Editing a nanobody against a Paenibacillus DNA ligase

This site on a Paenibacillus ATP-dependent DNA ligase mixes hydrophobic side chains with charged ones, many of them acidic. A binder has to cover the greasy surface without burying charges that lack a partner. The effects on binding described here, like the structures, are inferred by computation and not observed.

Target sequence, possibly a single domain: MKIKNFKTIDAIILGYRTEPQFGLVLGLHFKTVRYKPVGIVEFGFRVDDKRAFLEIAKQIQTRIDKKTYWIEPMLCCQIQYLERTDQHQLRTTIFKGFLFDKDPENCYWTY

Starting nanobody: QVQLVESGGGLVQPGRSLRLSCAASGYILSRGYTAWYRQAPGKQRELVASILRGGLTVYADSVKGRFTISRDNGKNTVYLQMNSLKPEDTAVYYCNVGYRQYWGQGTQVTVSS

Folding the sequences together gives this model.
Amino acid sequence: MKIKNFKTIDAIILGYRTEPQFGLVLGLHFKTVRYKPVGIVEFGFRVDDKRAFLEIAKQIQTRIDKKTYWIEPMLCCQIQYLERTDQHQLRTTIFKGFLFDKDPENCYWTY
Amino acid sequence: QVQLVESGGGLVQPGRSLRLSCAASGYILSRGYTAWYRQAPGKQRELVASILRGGLTVYADSVKGRFTISRDNGKNTVYLQMNSLKPEDTAVYYCNVGYRQYWGQGTQVTVSS
Repeated sequence: MKIKNFKTIDAIILGYRTEPQFGLVLGLHFKTVRYKPVGIVEFGFRVDDKRAFLEIAKQIQTRIDKKTYWIEPMLCCQIQYLERTDQHQLRTTIFKGFLFDKDPENCYWTY
Repeated sequence: QVQLVESGGGLVQPGRSLRLSCAASGYILSRGYTAWYRQAPGKQRELVASILRGGLTVYADSVKGRFTISRDNGKNTVYLQMNSLKPEDTAVYYCNVGYRQYWGQGTQVTVSS
């Protein structure tokens, strides 16, 4: 039996949710669509990361919609995932860390 | 190699001011995330102020209106102006770049009568 290999991508944080559990709404740029939602990551956070993120995120919130706290898309994170769907969603996502130095303009859906 | 050199800490009476400095080498502050964190004895390290990529400043609620983060890009140096200091501001203050990627050694700020 082979061990599944996760892939890595840098994504934009479009927003967050706090229920049923903490999660980040992930975005990427496509050739014709920018800031497209591509999934949610709910696992891999350290307690310190969640606290630090929320302190920043509450000061850049733009709106609340359907339990999502949307934020200015100024922050990036590194994500592991197992597969991509035909609907351009990342599946089996794991948060690996914030990339606050990363330019959001450089977060592309890559093949 | 990234190096962060903090200075400006000290012992002051409540209500006084201090200015902390963090000179960076090997990291261009204007291109990234820069922050001041602090840690009091027996407590977790907490965010004090940050400059996000793109220049937006963010402050902890406990320091808003009293502290100001700024950056001199020509000197590659970030500052924390701390006014109206209170005993609860007593902590070791750390310069951080790249969100927890690189840390200075810290500078002690003690506010007591």

Numbering runs sequentially along each chain, not by an antibody scheme. Edits are always in the binder, and target residues are marked as such. At the start, CDR2 lies against target I56, Q59 and M74, while CDR1 and CDR3 reach target F100 and nearby aspartates. This design is the first lead.

Round 1. The edits are S50N, L52I and Y59L, all in CDR2. S50 has no steady contact, L52 rests on target I56 and M74, and Y59 makes a backbone hydrogen bond to target Q59. Per the model, the set probably impairs recognition of the target, and it is dropped. I52 trades target M74 for F100, while N50 and L59 find no stable partner. Binder Y33 and Q44 lose hydrogen bonds to target D101 and R51, which may explain the cost.

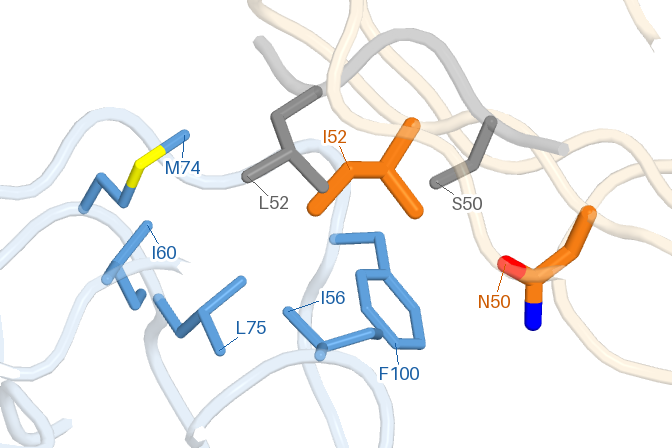
L52I and S50N near target I56, M74 and F100, with old side chains gray, new ones orange and target residues blue. Each close-up shows one of several predicted models, with close polar atoms joined by dashes; the description keeps to bonds found in a majority of the models.

Round 2. L56I, V58A and Y59L alter CDR2, where L56 touches target M74, V58 touches target I56 and Q59, and Y59 bonds to target Q59. Compared with the current lead, they produce tighter predicted binding, and all three are kept. I56 spans target Q59 and M74, A58 sits on target E55, and L59 only grazes it. Binder L47 now reaches target A52. A smaller residue at 58 may let the binder settle against the helix, though no edit is tested alone.

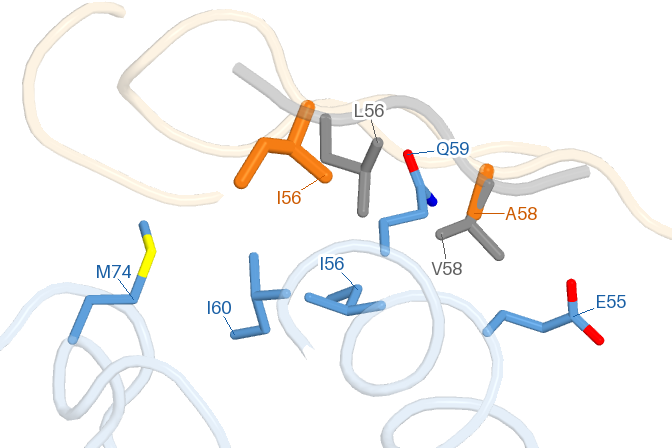
L56I and V58A near target E55, I56, Q59 and M74, with the old binder laid onto the new pose.

Round 3. S30R, L52I and I56L replace a CDR1 serine with no steady contact, a leucine on target M74 and L75, and an isoleucine on target Q59 and M74. Where these edits are made, predicted affinity slips, so the lead stands. R30 finds no partner, I52 meets target I56 and F100, and L56 meets target I56, I60 and M74. Binder Y33 and L47 lose contacts with the helix, so the rearranged packing may fit less well overall.

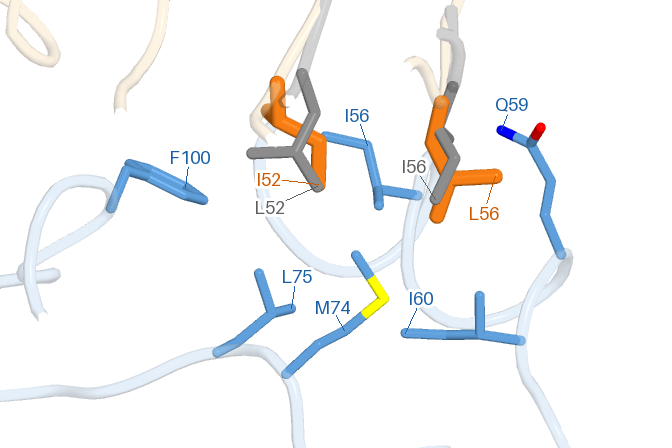
I56L and L52I near target I56, I60, M74 and F100.

Round 4. I56V shortens the side chain on target Q59 and M74. Y99R replaces a CDR3 tyrosine that hydrogen bonds to target D49 and lies against target A52, F98 and F100. Per the model, the pair probably impairs recognition severely, and it is discarded. No reliable bound arrangement emerges. Arginine could pair with the aspartate, but it is plausibly a poor substitute for a ring among hydrophobic residues.

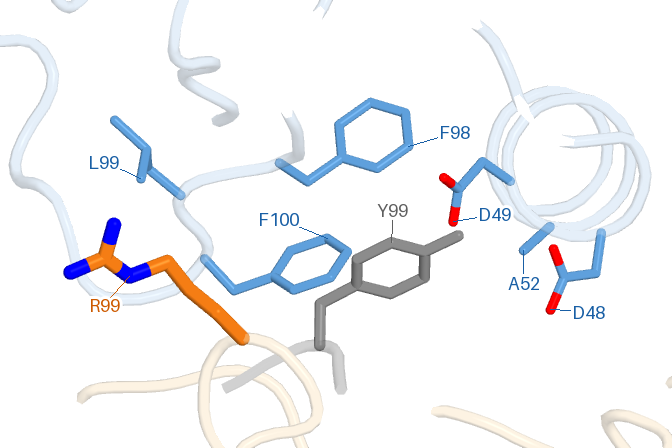
Y99R near target D49, A52, F98 and F100.

Round 5. G32F and L59N change two marginal residues: G32 in CDR1 brushes target D101, and L59 brushes target E55. Against the current lead, they produce looser predicted binding and are not kept. F32 presses on target D101, N59 remains peripheral, and binder Y27 loses its hydrogen bond to that aspartate. A phenyl ring may shield the carboxylate from water while offering little in return.

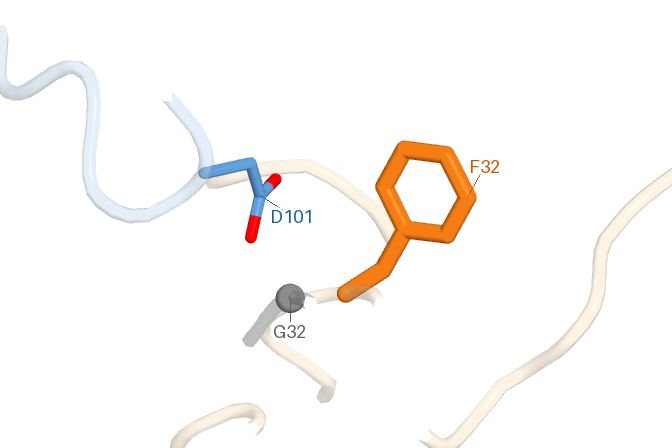
G32F beside target D101.

Round 6. The edits are T34S in CDR1, G54F in CDR2 and G98R in CDR3. Neither T34 nor G54 has a steady contact, and G98 just skims target D101. With these edits, predicted affinity climbs, and the variant becomes the current lead. F54 lies on target M74, R98 forms a salt bridge with target D101, and S34 stays out of contact. Binder Y27 again loses its bond to the aspartate, but this time a positive charge takes over. Both new contacts are chemically well matched, and either may drive the gain.

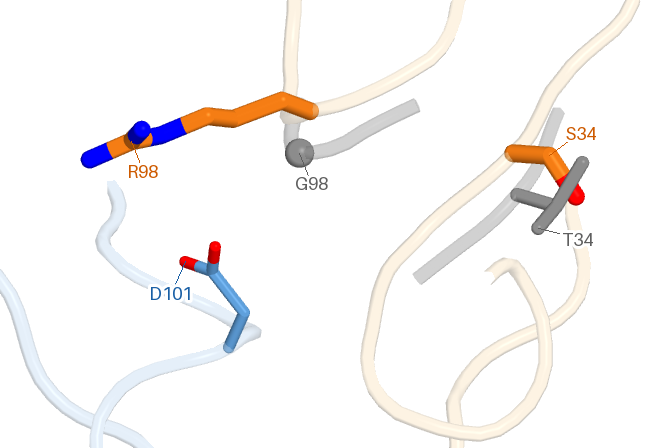
G98R and T34S, shown with target D101.

Round 7. F54G, I56L and L59Y restore three starting residues. In the lead, F54 covers target M74, I56 lightly touches target I56, Q59, I60 and M74, and L59 grazes target E55. Per the model, the reversions probably impair recognition, and the lead is unchanged. G54 loses the methionine contact, L56 rests on target Q59, and Y59 stays marginal. Uncovering target M74 is a likely cost, although the other edits may contribute.

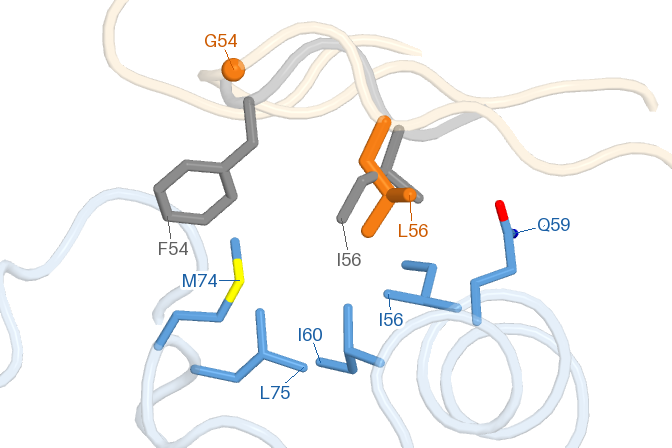
I56L and F54G near target I56, Q59 and M74.

Round 8. I56F, T57V and A58V alter consecutive CDR2 residues. I56 has light contacts around target Q59, T57 makes a backbone hydrogen bond to that glutamine, and A58 sits on target E55. Relative to the current lead, they produce much looser predicted binding and are dropped. F56 spreads over target I56, Q59, I60 and M74, and V58 over target R51, A52, E55 and I56, but V57 loses the hydrogen bond. The added bulk may push this segment out of position despite the broader contact.

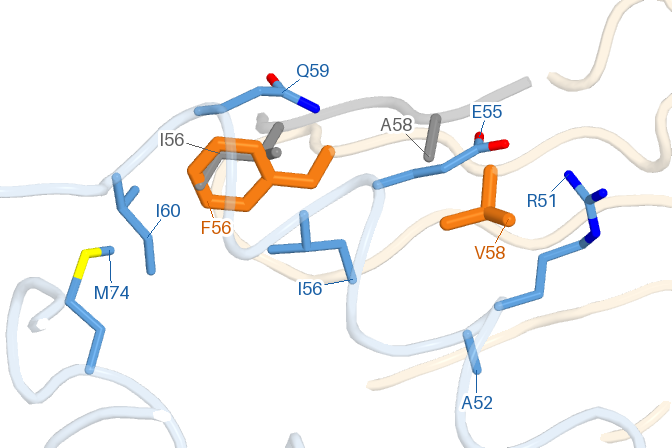
I56F and A58V near target E55, I56, Q59 and M74.

Round 9. L52W enlarges the residue on target I56, and Y99R replaces the tyrosine nestled among target D49, A52, F98 and F100. Where both are made, predicted affinity falls steeply, and neither is kept. The model cannot place the binder with confidence. Y99R is shared with round 4, which points to the lost tyrosine, although tryptophan may also crowd position 52.

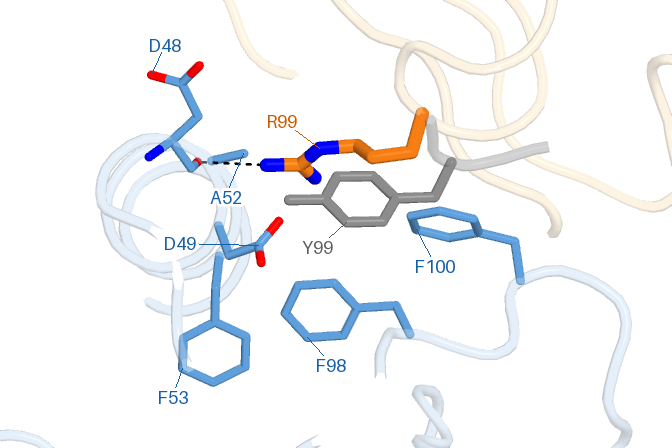
Y99R near target D49, A52, F53, F98 and F100.

Round 10. The edits are R53Y, A58R and L59N. R53 hydrogen bonds to the backbone of target F100 and K102, A58 lies on target E55, and L59 grazes it. Per the model, the set probably impairs recognition greatly, so the lead stays. The bound position is too uncertain to read contacts from. Tyrosine cannot reproduce arginine's several hydrogen bond donors, and arginine at 58 may be too large even beside a glutamate.

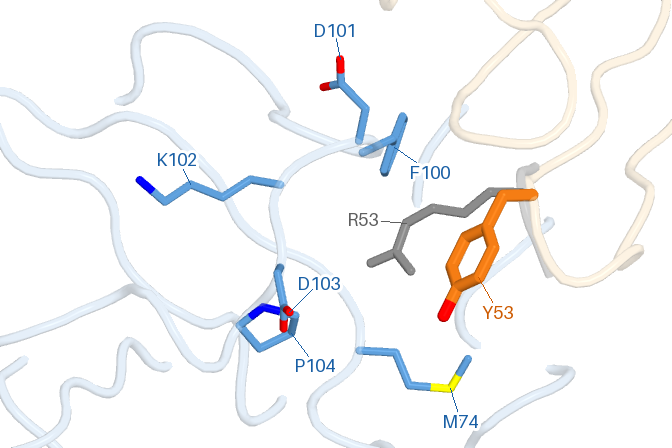
R53Y near target F100, D101 and K102, with the variant laid onto the earlier design's pose.

Round 11. L52F, Y99K and R100Y replace the leucine on target I56, the tyrosine at target D49, F98 and F100, and an arginine that pairs with target D48 but lies near the positive target R46. Compared with the current lead, they produce far looser predicted binding and are set aside. No dependable complex results. Lysine, like arginine, presumably cannot replace the ring at 99, and moving a tyrosine to 100 does not rescue this variant.

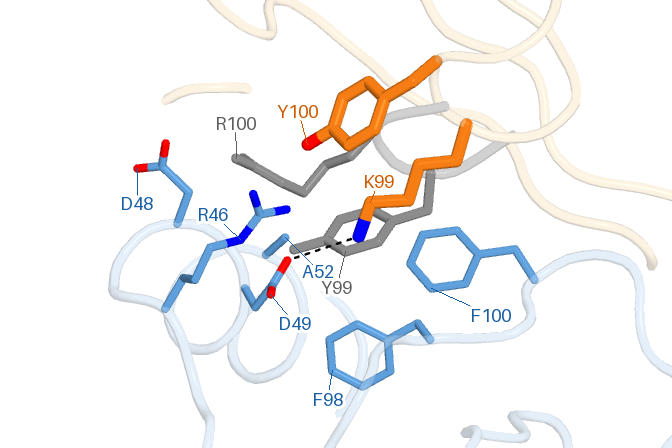
Y99K and R100Y near target R46, D48, D49, F98 and F100.

Round 12. S50N and L52I act on two residues at target I56, which S50 touches faintly and L52 more fully. Where this pair is introduced, predicted affinity climbs, and it joins the current lead. N50 hydrogen bonds to the backbone of target A52, and I52 bridges target I56 and F100. Binder L47 gains target R51, while binder R100 gives up its salt bridge to target D48. Both edits were in round 1, where N50 found no partner, so the intervening changes may have brought the helix within reach.

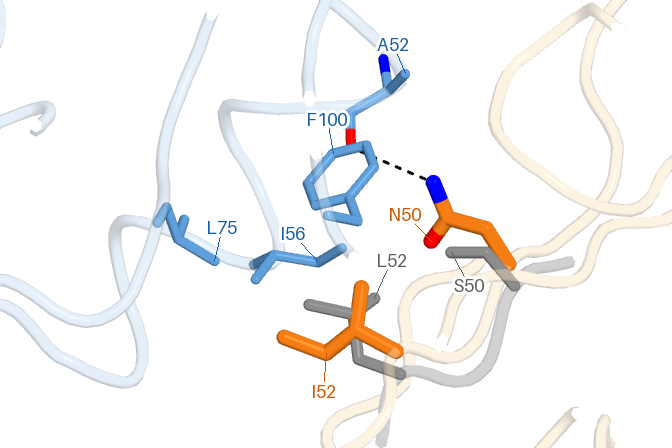
L52I and S50N near target A52, I56 and F100.

Round 13. The edits are A58H, Y99I and R100E. A58 rests on target E55, Y99 engages target D49, A52, F98 and F100, and R100 sits near target R46. Per the model, they probably impair recognition severely, and none is retained. There is no trustworthy pose. Isoleucine is hydrophobic but lacks tyrosine's ring and hydroxyl, histidine may crowd the helix, and a glutamate that suits target R46 could be repelled by target D48 and D49.

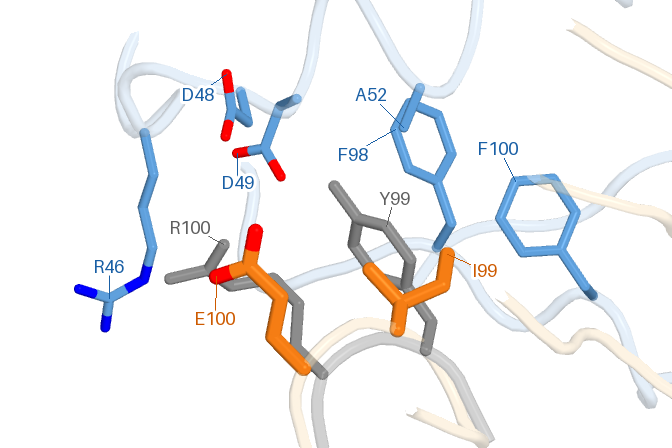
Y99I and R100E near target R46, D48, D49 and F100, with the variant laid onto the earlier design's pose.

Round 14. N50S, F54N and R98G replace the residues that bond to target A52, cover target M74 and pair with target D101, respectively. Against the current lead, they produce much looser predicted binding and are dropped. S50 loses the hydrogen bond and G98 the salt bridge, while N54 still touches the methionine with a smaller, polar group. Binder R100 regains target D48, apparently too little to offset these combined losses.

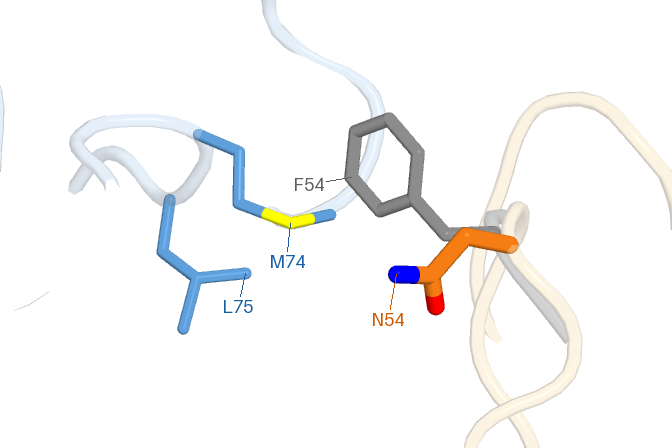
F54N near target M74 and L75.

Round 15. F54Y adds a hydroxyl to the ring on target M74, and A58Y enlarges the residue on target E55. With the two edits, predicted affinity drops sharply, and the lead holds. Y54 keeps its contact and adds a hydrogen bond to the methionine's backbone, while Y58 spreads across target R51, A52 and E55. Binder L47 and N50 lose their hold on that same helix, suggesting that the large ring at 58 wedges them away.

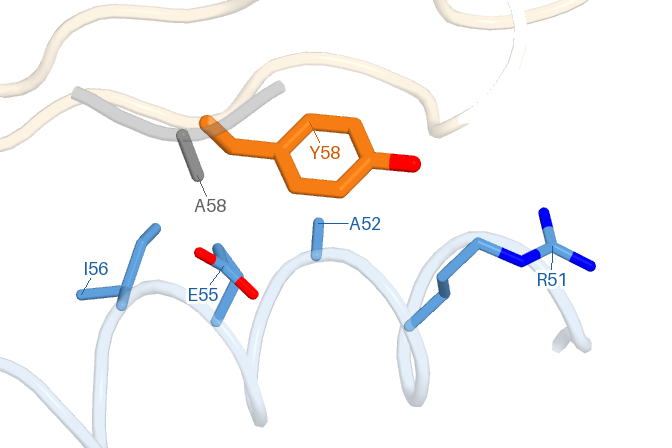
A58Y near target R51, A52, E55 and I56.

Round 16. The edits are I52Y, R53T and T57L. I52 bridges target I56 and F100, R53 bonds to the backbone of target F100 and K102, and T57 bonds through its backbone to target Q59. Per the model, they probably impair recognition greatly, and they are discarded. No convincing binding mode is found. Threonine is probably too short to reach the target loop, and tyrosine may overfill position 52.

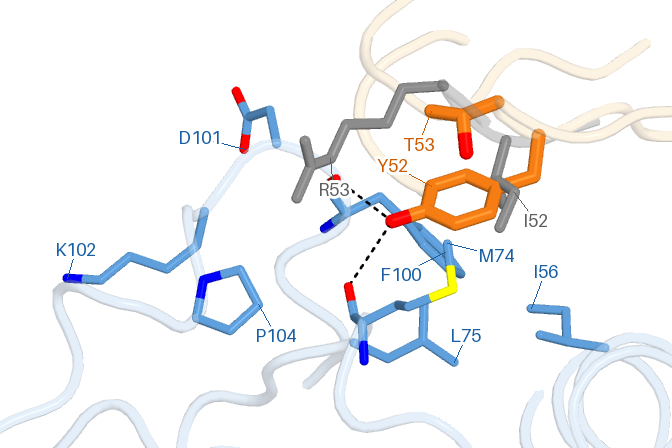
I52Y and R53T near target I56, F100 and K102.

The best design is the lead from round 12, which is predicted to bind far better than the start. It carries T34S, S50N, L52I, G54F, L56I, V58A, Y59L and G98R, and its interface is modelled with confidence.

Final sequence: QVQLVESGGGLVQPGRSLRLSCAASGYILSRGYSAWYRQAPGKQRELVANIIRFGITALADSVKGRFTISRDNGKNTVYLQMNSLKPEDTAVYYCNVRYRQYWGQGTQVTVSS

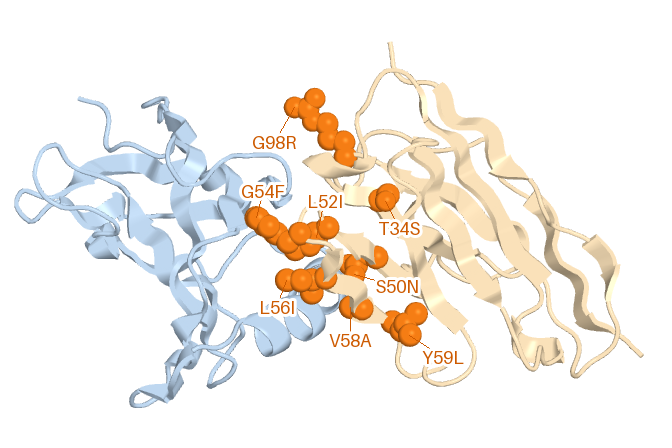
The whole final complex, with the target pale blue, the binder pale orange and side chains that differ from the start as orange spheres.

Because the edits come in groups, preferences at single positions remain inferences. The predictions favor tyrosine at binder 99, with its ring against target F98 and F100 and a hydrogen bond to target D49. They also favor isoleucines at 52 and 56 around target I56, and phenylalanine at 54 over target M74.

Around this hydrophobic core, the favored polar residues have specific partners. Binder R98 pairs with target D101, R53 bonds to the backbone of target F100 and K102, N50 to that of target A52, and T57 uses its own backbone to hold target Q59. The salt bridge from binder R100 to target D48 appears dispensable.

Position 58 seems best kept as small as alanine, leaving room for binder L47 and N50 to reach the helix. The predictions disfavor variants that add bulk there, put an aromatic ring at 32, 52 or 56, or replace R53 or Y99.